Student: A methionine juts from a loop of shikimate kinase, at a site mixing hydrophobic and charged residues. What suits an 86-residue minibinder there?

Target: MQIYLIGFMGTGKTSTGEALSKLTGRELFDTDDLIVSQERKSITEIFKESGEEGFREIETGVFKKLSEKQGNSIISCGGGAPLREKNVSYMKKNGTVVRLTATAETVYDRVKGDTLRPLLQAKDPLERIKTLMNQREEAYSAAADITVETDDKTPEEVAAIICESLTK

Starting binder: MPTEEERLREALREAERRYRARPTKESGIALLLALIDVLEHRGKTNRLVDSIFEDAMDLNKKGGASPAEFERLRAYYEILQEIYRQ

Co-folded model of the target and the binder:
Amino acid sequence: MQIYLIGFMGTGKTSTGEALSKLTGRELFDTDDLIVSQERKSITEIFKESGEEGFREIETGVFKKLSEKQGNSIISCGGGAPLREKNVSYMKKNGTVVRLTATAETVYDRVKGDTLRPLLQAKDPLERIKTLMNQREEAYSAAADITVETDDKTPEEVAAIICESLTK
Amino acid sequence: MPTEEERLREALREAERRYRARPTKESGIALLLALIDVLEHRGKTNRLVDSIFEDAMDLNKKGGASPAEFERLRAYYEILQEIYRQ
Repeated sequence: MQIYLIGFMGTGKTSTGEALSKLTGRELFDTDDLIVSQERKSITEIFKESGEEGFREIETGVFKKLSEKQGNSIISCGGGAPLREKNVSYMKKNGTVVRLTATAETVYDRVKGDTLRPLLQAKDPLERIKTLMNQREEAYSAAADITVETDDKTPEEVAAIICESLTK
Repeated sequence: MPTEEERLREALREAERRYRARPTKESGIALLLALIDVLEHRGKTNRLVDSIFEDAMDLNKKGGASPAEFERLRAYYEILQEIYRQ
């Protein structure tokens, strides 16, 4: 039974995935890394050659292959993956979908750098983060079997919560 | 009194000048964000633009810039510019 981690940028999918891997002994895979390995091209090369739709078809193919495996890996999913219902269908075929959440303010604090803000001349990225999070809320909520808030928690604490939820 | 579009385009030109003068990860990200702001105002955002925004912001949370990160930012800029020209 796979564990699929989904969530918006800055919710800690990578660090939680690493902590969960250490805690459970499960191997961790990142879907973008799987795409790069399969295609032998960078993500940006794929976008330039095939556009977003071409990238999404390749991504769906990766989820299809993952759904055909018997195993207990941890899969860190790209942020756009749950927006495609077919991808979620593959995830649920052989796994549990765990959504990581954080407030828009927490996400922004995690992704902004010390030196970026003085260079911004027009709009604050926080508002775009809020807009994107709102746009994705329905899809992420529908995909999730388990939701874990990451605000004010360490990756180890989040991983422990995930493990507890899976054994109930 | 400048329009919102004029304000956003002026911010874009300033971000271009800053990046050209001092190409860093932060000035590259600021340039991408300024271009995305113009695209949003013109109603030209889509999932690709949104994905570029996410990845660019995620790159910012890490310190320093590798040559690969600079190439990624350059590729994003080219993609966004193609959308902008349409």

Tutor: All structures and effects here come from comparing computed models, not from measurements.

Student: The first variant combines Phe53→Gly, Ala75→Gly and Glu78→Gln. Phe53 rests on target Met9, Pro125, Arg128, Ile129 and Leu132, Ala75 touches target Thr44, and Glu78 pairs with target Lys48. Is this a predicted affinity gain?

Tutor: No, predicted affinity falls sharply, and no reliable placement emerges. Losing the ring and putting flexible glycines into helices may both contribute.

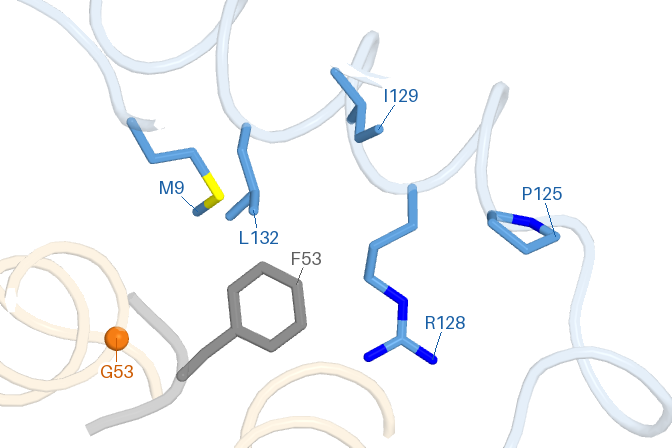
Phe53→Gly, old side chain gray and new orange, with target Met9, Ile129 and Leu132 in blue. The close-ups each come from a single predicted structure, whose polar contacts are dashed; the description keeps to bonds found in a majority of the models.

Student: Back on the starting binder, Glu14 touches target Gln121 and Ser51 hydrogen-bonds to target Arg56. Tell me whether Glu14→Asn with Ser51→Tyr affects binding.

Tutor: It seems to: predicted binding improves, making this the current lead. Asn14 hydrogen-bonds to target Gln121, and Tyr51 lies against target Ile43. Either the bond or the added hydrophobic contact could explain it.

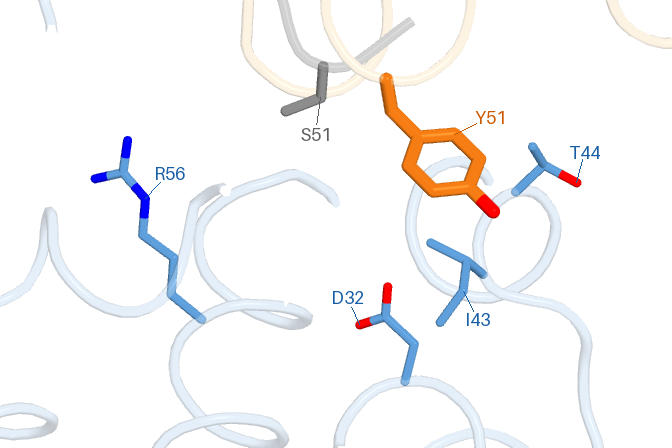
Ser51→Tyr with target Asp32, Ile43 and Arg56.

Student: Ala30 touches target Leu119, Arg47 meets target Glu52 near Arg56, and Leu48 touches target Phe47. Do Ala30→Asn, Arg47→Tyr and Leu48→Ala cost us anything?

Tutor: No, this variant gains predicted binding and becomes the current lead. Tyr47 nestles against target Glu52, Phe55, Arg56 and Gly80 and hydrogen-bonds to Glu59. Asn30 and Ala48 make backbone bonds with target Leu116 and Glu52, respectively. Trading charge repulsion for aromatic packing plausibly helps, though no replacement is isolated.

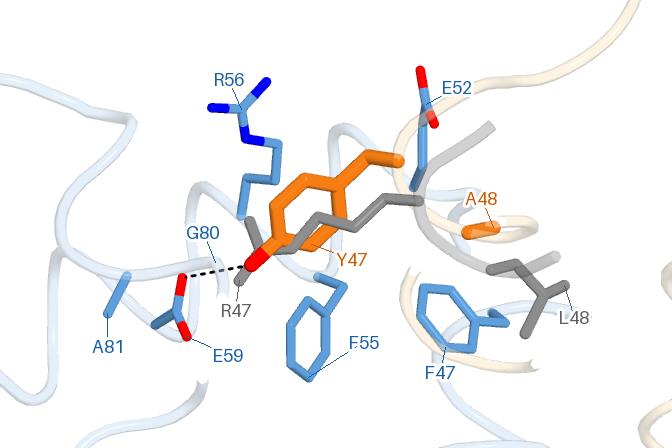
Arg47→Tyr and Leu48→Ala with target Phe47, Arg56 and Glu59.

Student: Phe53 covers the target patch around Ile129, while Glu54 touches target Met9 and pairs with Arg136. Are Phe53→Arg and Glu54→Pro gain-of-affinity replacements?

Tutor: No, modelled affinity drops greatly, with no dependable docking. Proline probably disrupts the helix, and arginine brings charge to a largely hydrophobic patch.

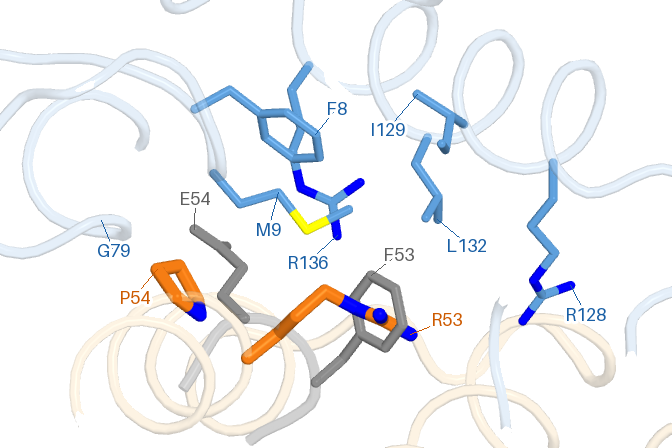
Phe53→Arg and Glu54→Pro with target Met9, Ile129 and Arg136.

Student: Tell me whether Tyr51→Phe with Glu54→Asp matters. Tyr51 now hydrogen-bonds to target Asp32 and touches target Ile43, Phe47 and Phe55; Glu54 pairs with target Arg136.

Tutor: It seems to: predicted binding weakens. Phe51 loses the bond to target Asp32 and contact with Phe55, while Asp54 keeps the salt bridge. The missing hydroxyl or the shorter acid could be responsible.

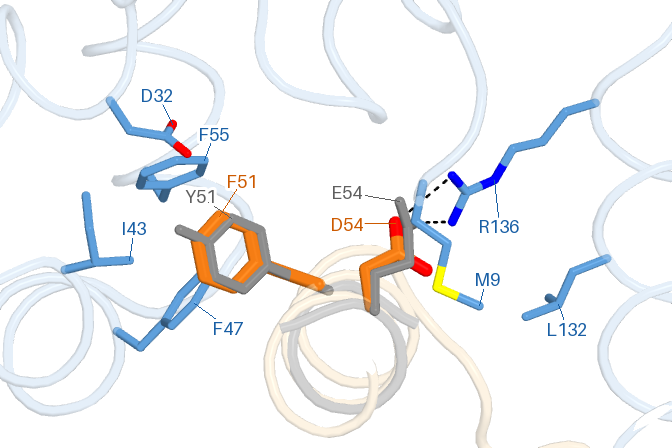
Tyr51→Phe and Glu54→Asp with target Asp32, Phe55 and Arg136.

Student: Glu40 pairs with target Lys123 and Arg128, Tyr47 bonds to target Glu59, and Lys61 touches target Val111. Do Glu40→Met, Tyr47→Phe and Lys61→Met cost anything?

Tutor: Yes, some predicted binding is lost. All three still contact the target, but those salt bridges and the hydroxyl's bond disappear, suggesting that packing cannot replace these polar links.

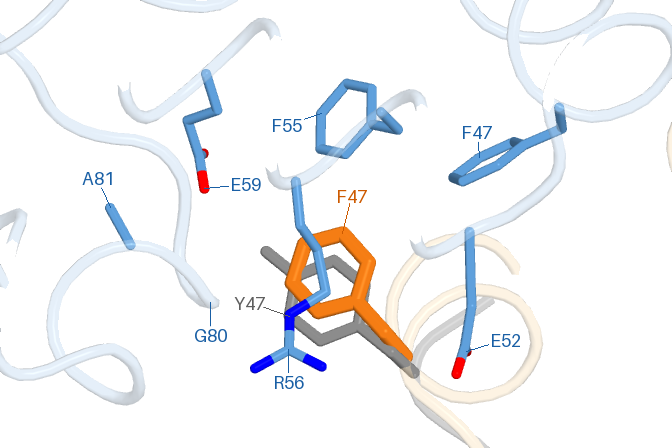
Binder Tyr47→Phe with target Phe55, Arg56 and Glu59.

Student: Asp37 bonds to target Lys123's backbone, and Met57 touches target Met9, Val111, Leu116 and Pro125. Is Asp37→Asn with Met57→Leu an affinity gain?

Tutor: Yes, computed affinity improves, and this becomes the current lead. Asn37 only grazes the target, while Leu57 meets target Met9, Val111 and Ile129. Branched leucine may fit that hydrophobic surface better, though the contacts don't settle it.

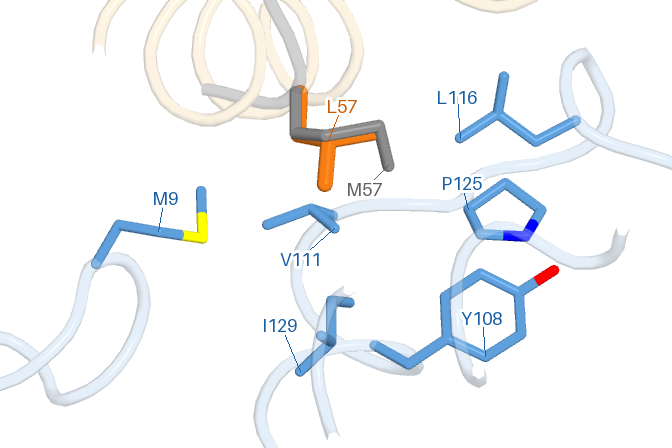
Met57→Leu with target Met9, Val111 and Ile129.

Student: Here Tyr51 still bonds to target Asp32, and Glu54 to target Arg136. Tell me whether Tyr51→Phe with Glu54→Asp affects binding in this background.

Tutor: It seems to: predicted binding weakens greatly. Again the salt bridge survives and the hydroxyl's bond goes, as does binder Asp50's contact with target Leu132. The contacts don't explain the larger penalty.

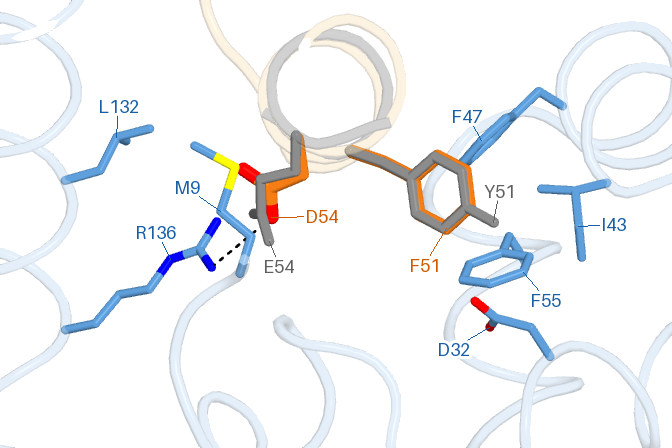
Tyr51→Phe and Glu54→Asp with target Asp32, Leu132 and Arg136.

Student: Do Pro2→Leu and Arg20→Leu cost anything? Neither original residue consistently touches the target.

Tutor: No cost; predicted binding holds about level. Neither leucine engages the target, which probably explains it. The current lead stays.

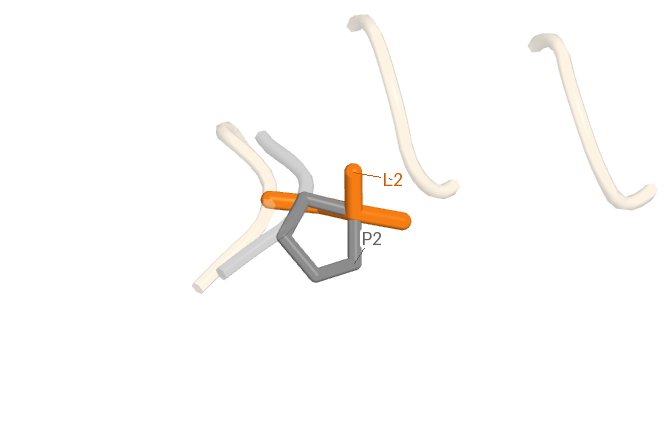
Pro2→Leu, with no target residue near enough to draw.

Student: Leu33 only brushes target Leu116, Gln121 and Pro125, while Phe53 rests on target Arg128, Ile129 and Leu132. Do Leu33→Ser and Phe53→Gln raise affinity?

Tutor: No, expected affinity falls steeply, and the binder shifts. Ser33 bonds to target Pro118's backbone and Gln53 to target Arg128, but binder Glu40 loses target Lys123. The new bonds apparently cannot repay the lost hydrophobic bulk.

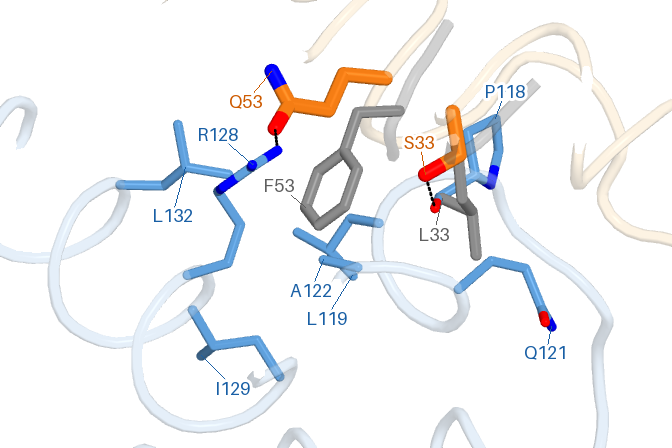
Phe53→Gln and Leu33→Ser with target Pro118, Arg128 and Leu132.

Student: Tell me whether Asn46→Ser, Lys61→Ala and Ala75→Ile affect binding. The originals touch target Glu52, Val111 and Thr44, respectively.

Tutor: They don't appear to in the predictions, so the current lead stays. Ser46 bonds to target Glu52, Ala61 still touches target Val111, and Ile75 adds target Lys48. Binder Ile79 loses contacts, so gains and losses may cancel.

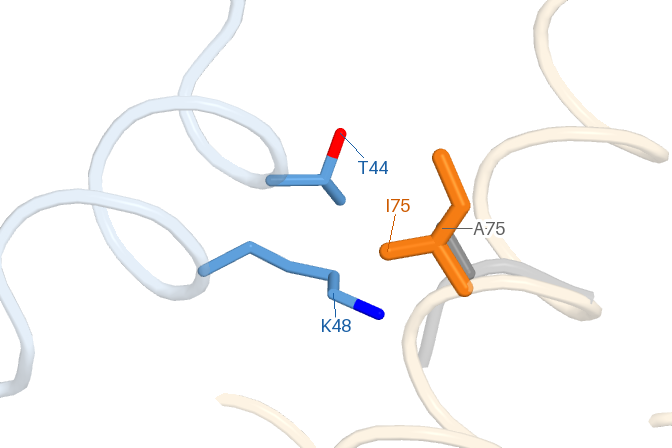
Ala75→Ile with target Thr44 and Lys48.

Student: Tyr47 lies against target Phe55 and Arg56, while Asp50 pairs with target Arg128 and touches Leu132. Do Tyr47→Lys and Asp50→Trp cost anything?

Tutor: Yes, much predicted binding is lost, leaving no trustworthy arrangement. Lysine probably restores repulsion with target Arg56, and bulky tryptophan cannot form the salt bridge.

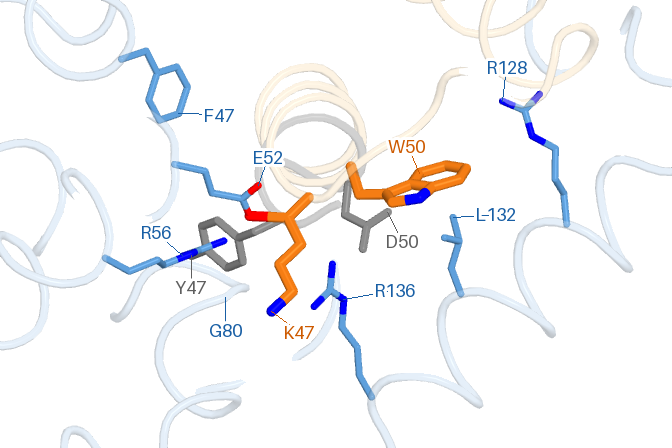
Tyr47→Lys and Asp50→Trp with target Arg56, Arg128 and Leu132.

Student: Asp50 and Glu54 pair with target Arg128 and Arg136, respectively. Is Asp50→Asn with Glu54→Asp an affinity gain?

Tutor: No, modelled affinity is far lower. Asn50 keeps only a hydrogen bond to target Arg128, while Asp54 retains its bridge. Lost charge may matter, but every variant containing Asp54 fares worse, so shortening is also suspect.

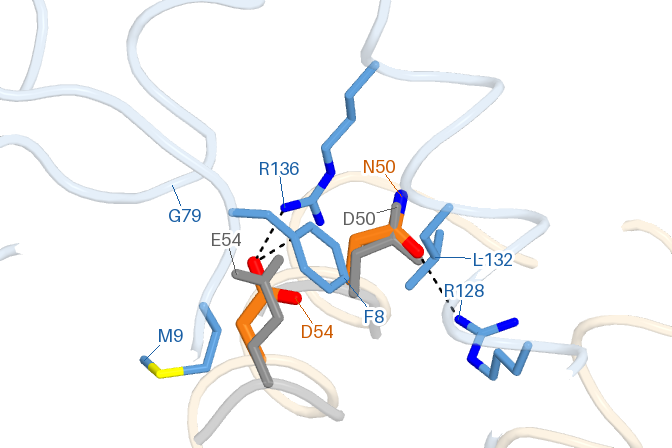
Asp50→Asn and Glu54→Asp with target Arg128, Leu132 and Arg136.

Student: Tell me whether Leu33→Asn, Tyr47→Gln and Asn60→Asp matter. Leu33 skims the target, Tyr47 bonds to target Glu59, and Asn60 bonds to target Thr115 and the backbone of Val111 and Lys112.

Tutor: They seem to: predicted binding weakens severely. Asn33 bonds to target Arg128, but Gln47 loses target Phe55, Glu59 and Gly80, and Asp60 makes none of asparagine's bonds. Losing both a ring and an amide hydrogen-bond donor likely hurts.

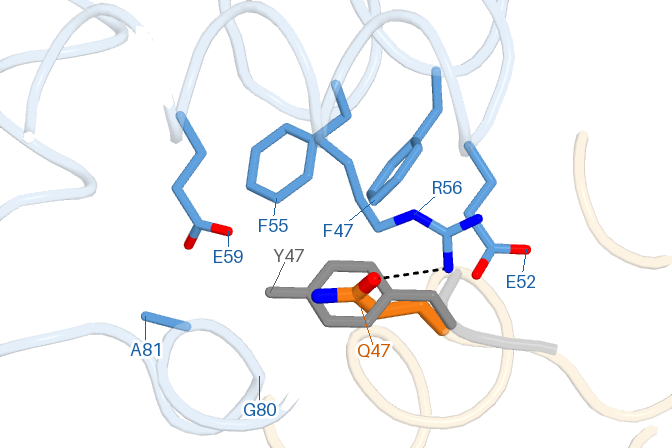
Tyr47→Gln with target Phe55, Glu59 and Gly80.

Student: Arg7 bonds to target Ala122's backbone, and Ile36 leans on target Arg128. Do Arg7→His and Ile36→Arg cost anything?

Tutor: Yes, predicted binding declines. His7 makes no lasting contact, and Arg36 puts positive charge beside target Arg128. Either could account for it.

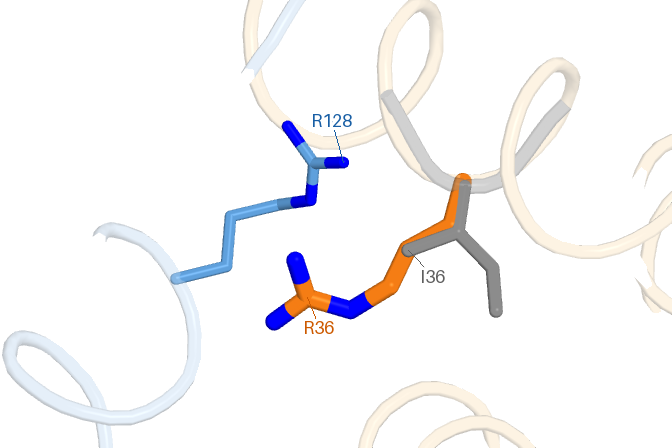
Ile36→Arg with target Arg128.

Student: Which design is best overall?

Tutor: The one carrying Glu14→Asn, Ala30→Asn, Asp37→Asn, Arg47→Tyr, Leu48→Ala, Ser51→Tyr and Met57→Leu, predicted to bind far better than the start: MPTEEERLREALRNAERRYRARPTKESGINLLLALINVLEHRGKTNYAVDYIFEDALDLNKKGGASPAEFERLRAYYEILQEIYRQ

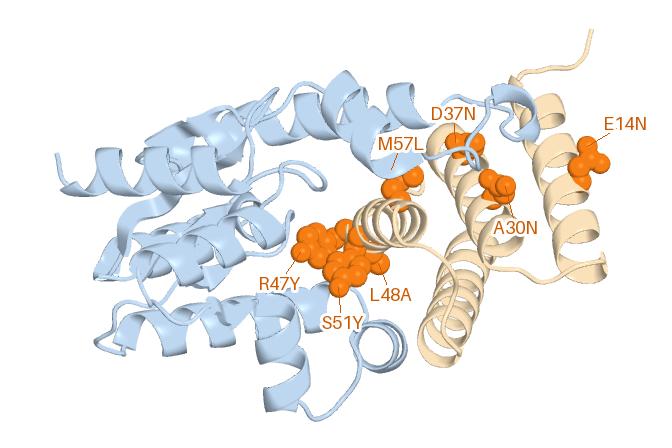
The final complex, target pale blue and binder pale orange, with side chains that differ from the start as orange spheres.

Student: So what does this target want?

Tutor: Replacements come in groups, so individual roles are inferred, but the predictions favor an interface centred on the binder's third helix. They favor tyrosines at 47 and 51, with rings for packing and hydroxyls for target Glu59 and Asp32. Hydrophobic Phe53 and Leu57 cover target Met9, Val111, Ile129 and Leu132. Acidic Glu40, Asp50 and Glu54 answer target Lys123, Arg128 and Arg136, and binder Asn60 donates hydrogen bonds to the target's backbone.

Binder positions 2, 20, 46, 61 and 75 look more tolerant. The predictions disfavor positive charge near target Arg56 or Arg128, glycine or proline in the third helix, and stripping those rings, hydroxyls or charges.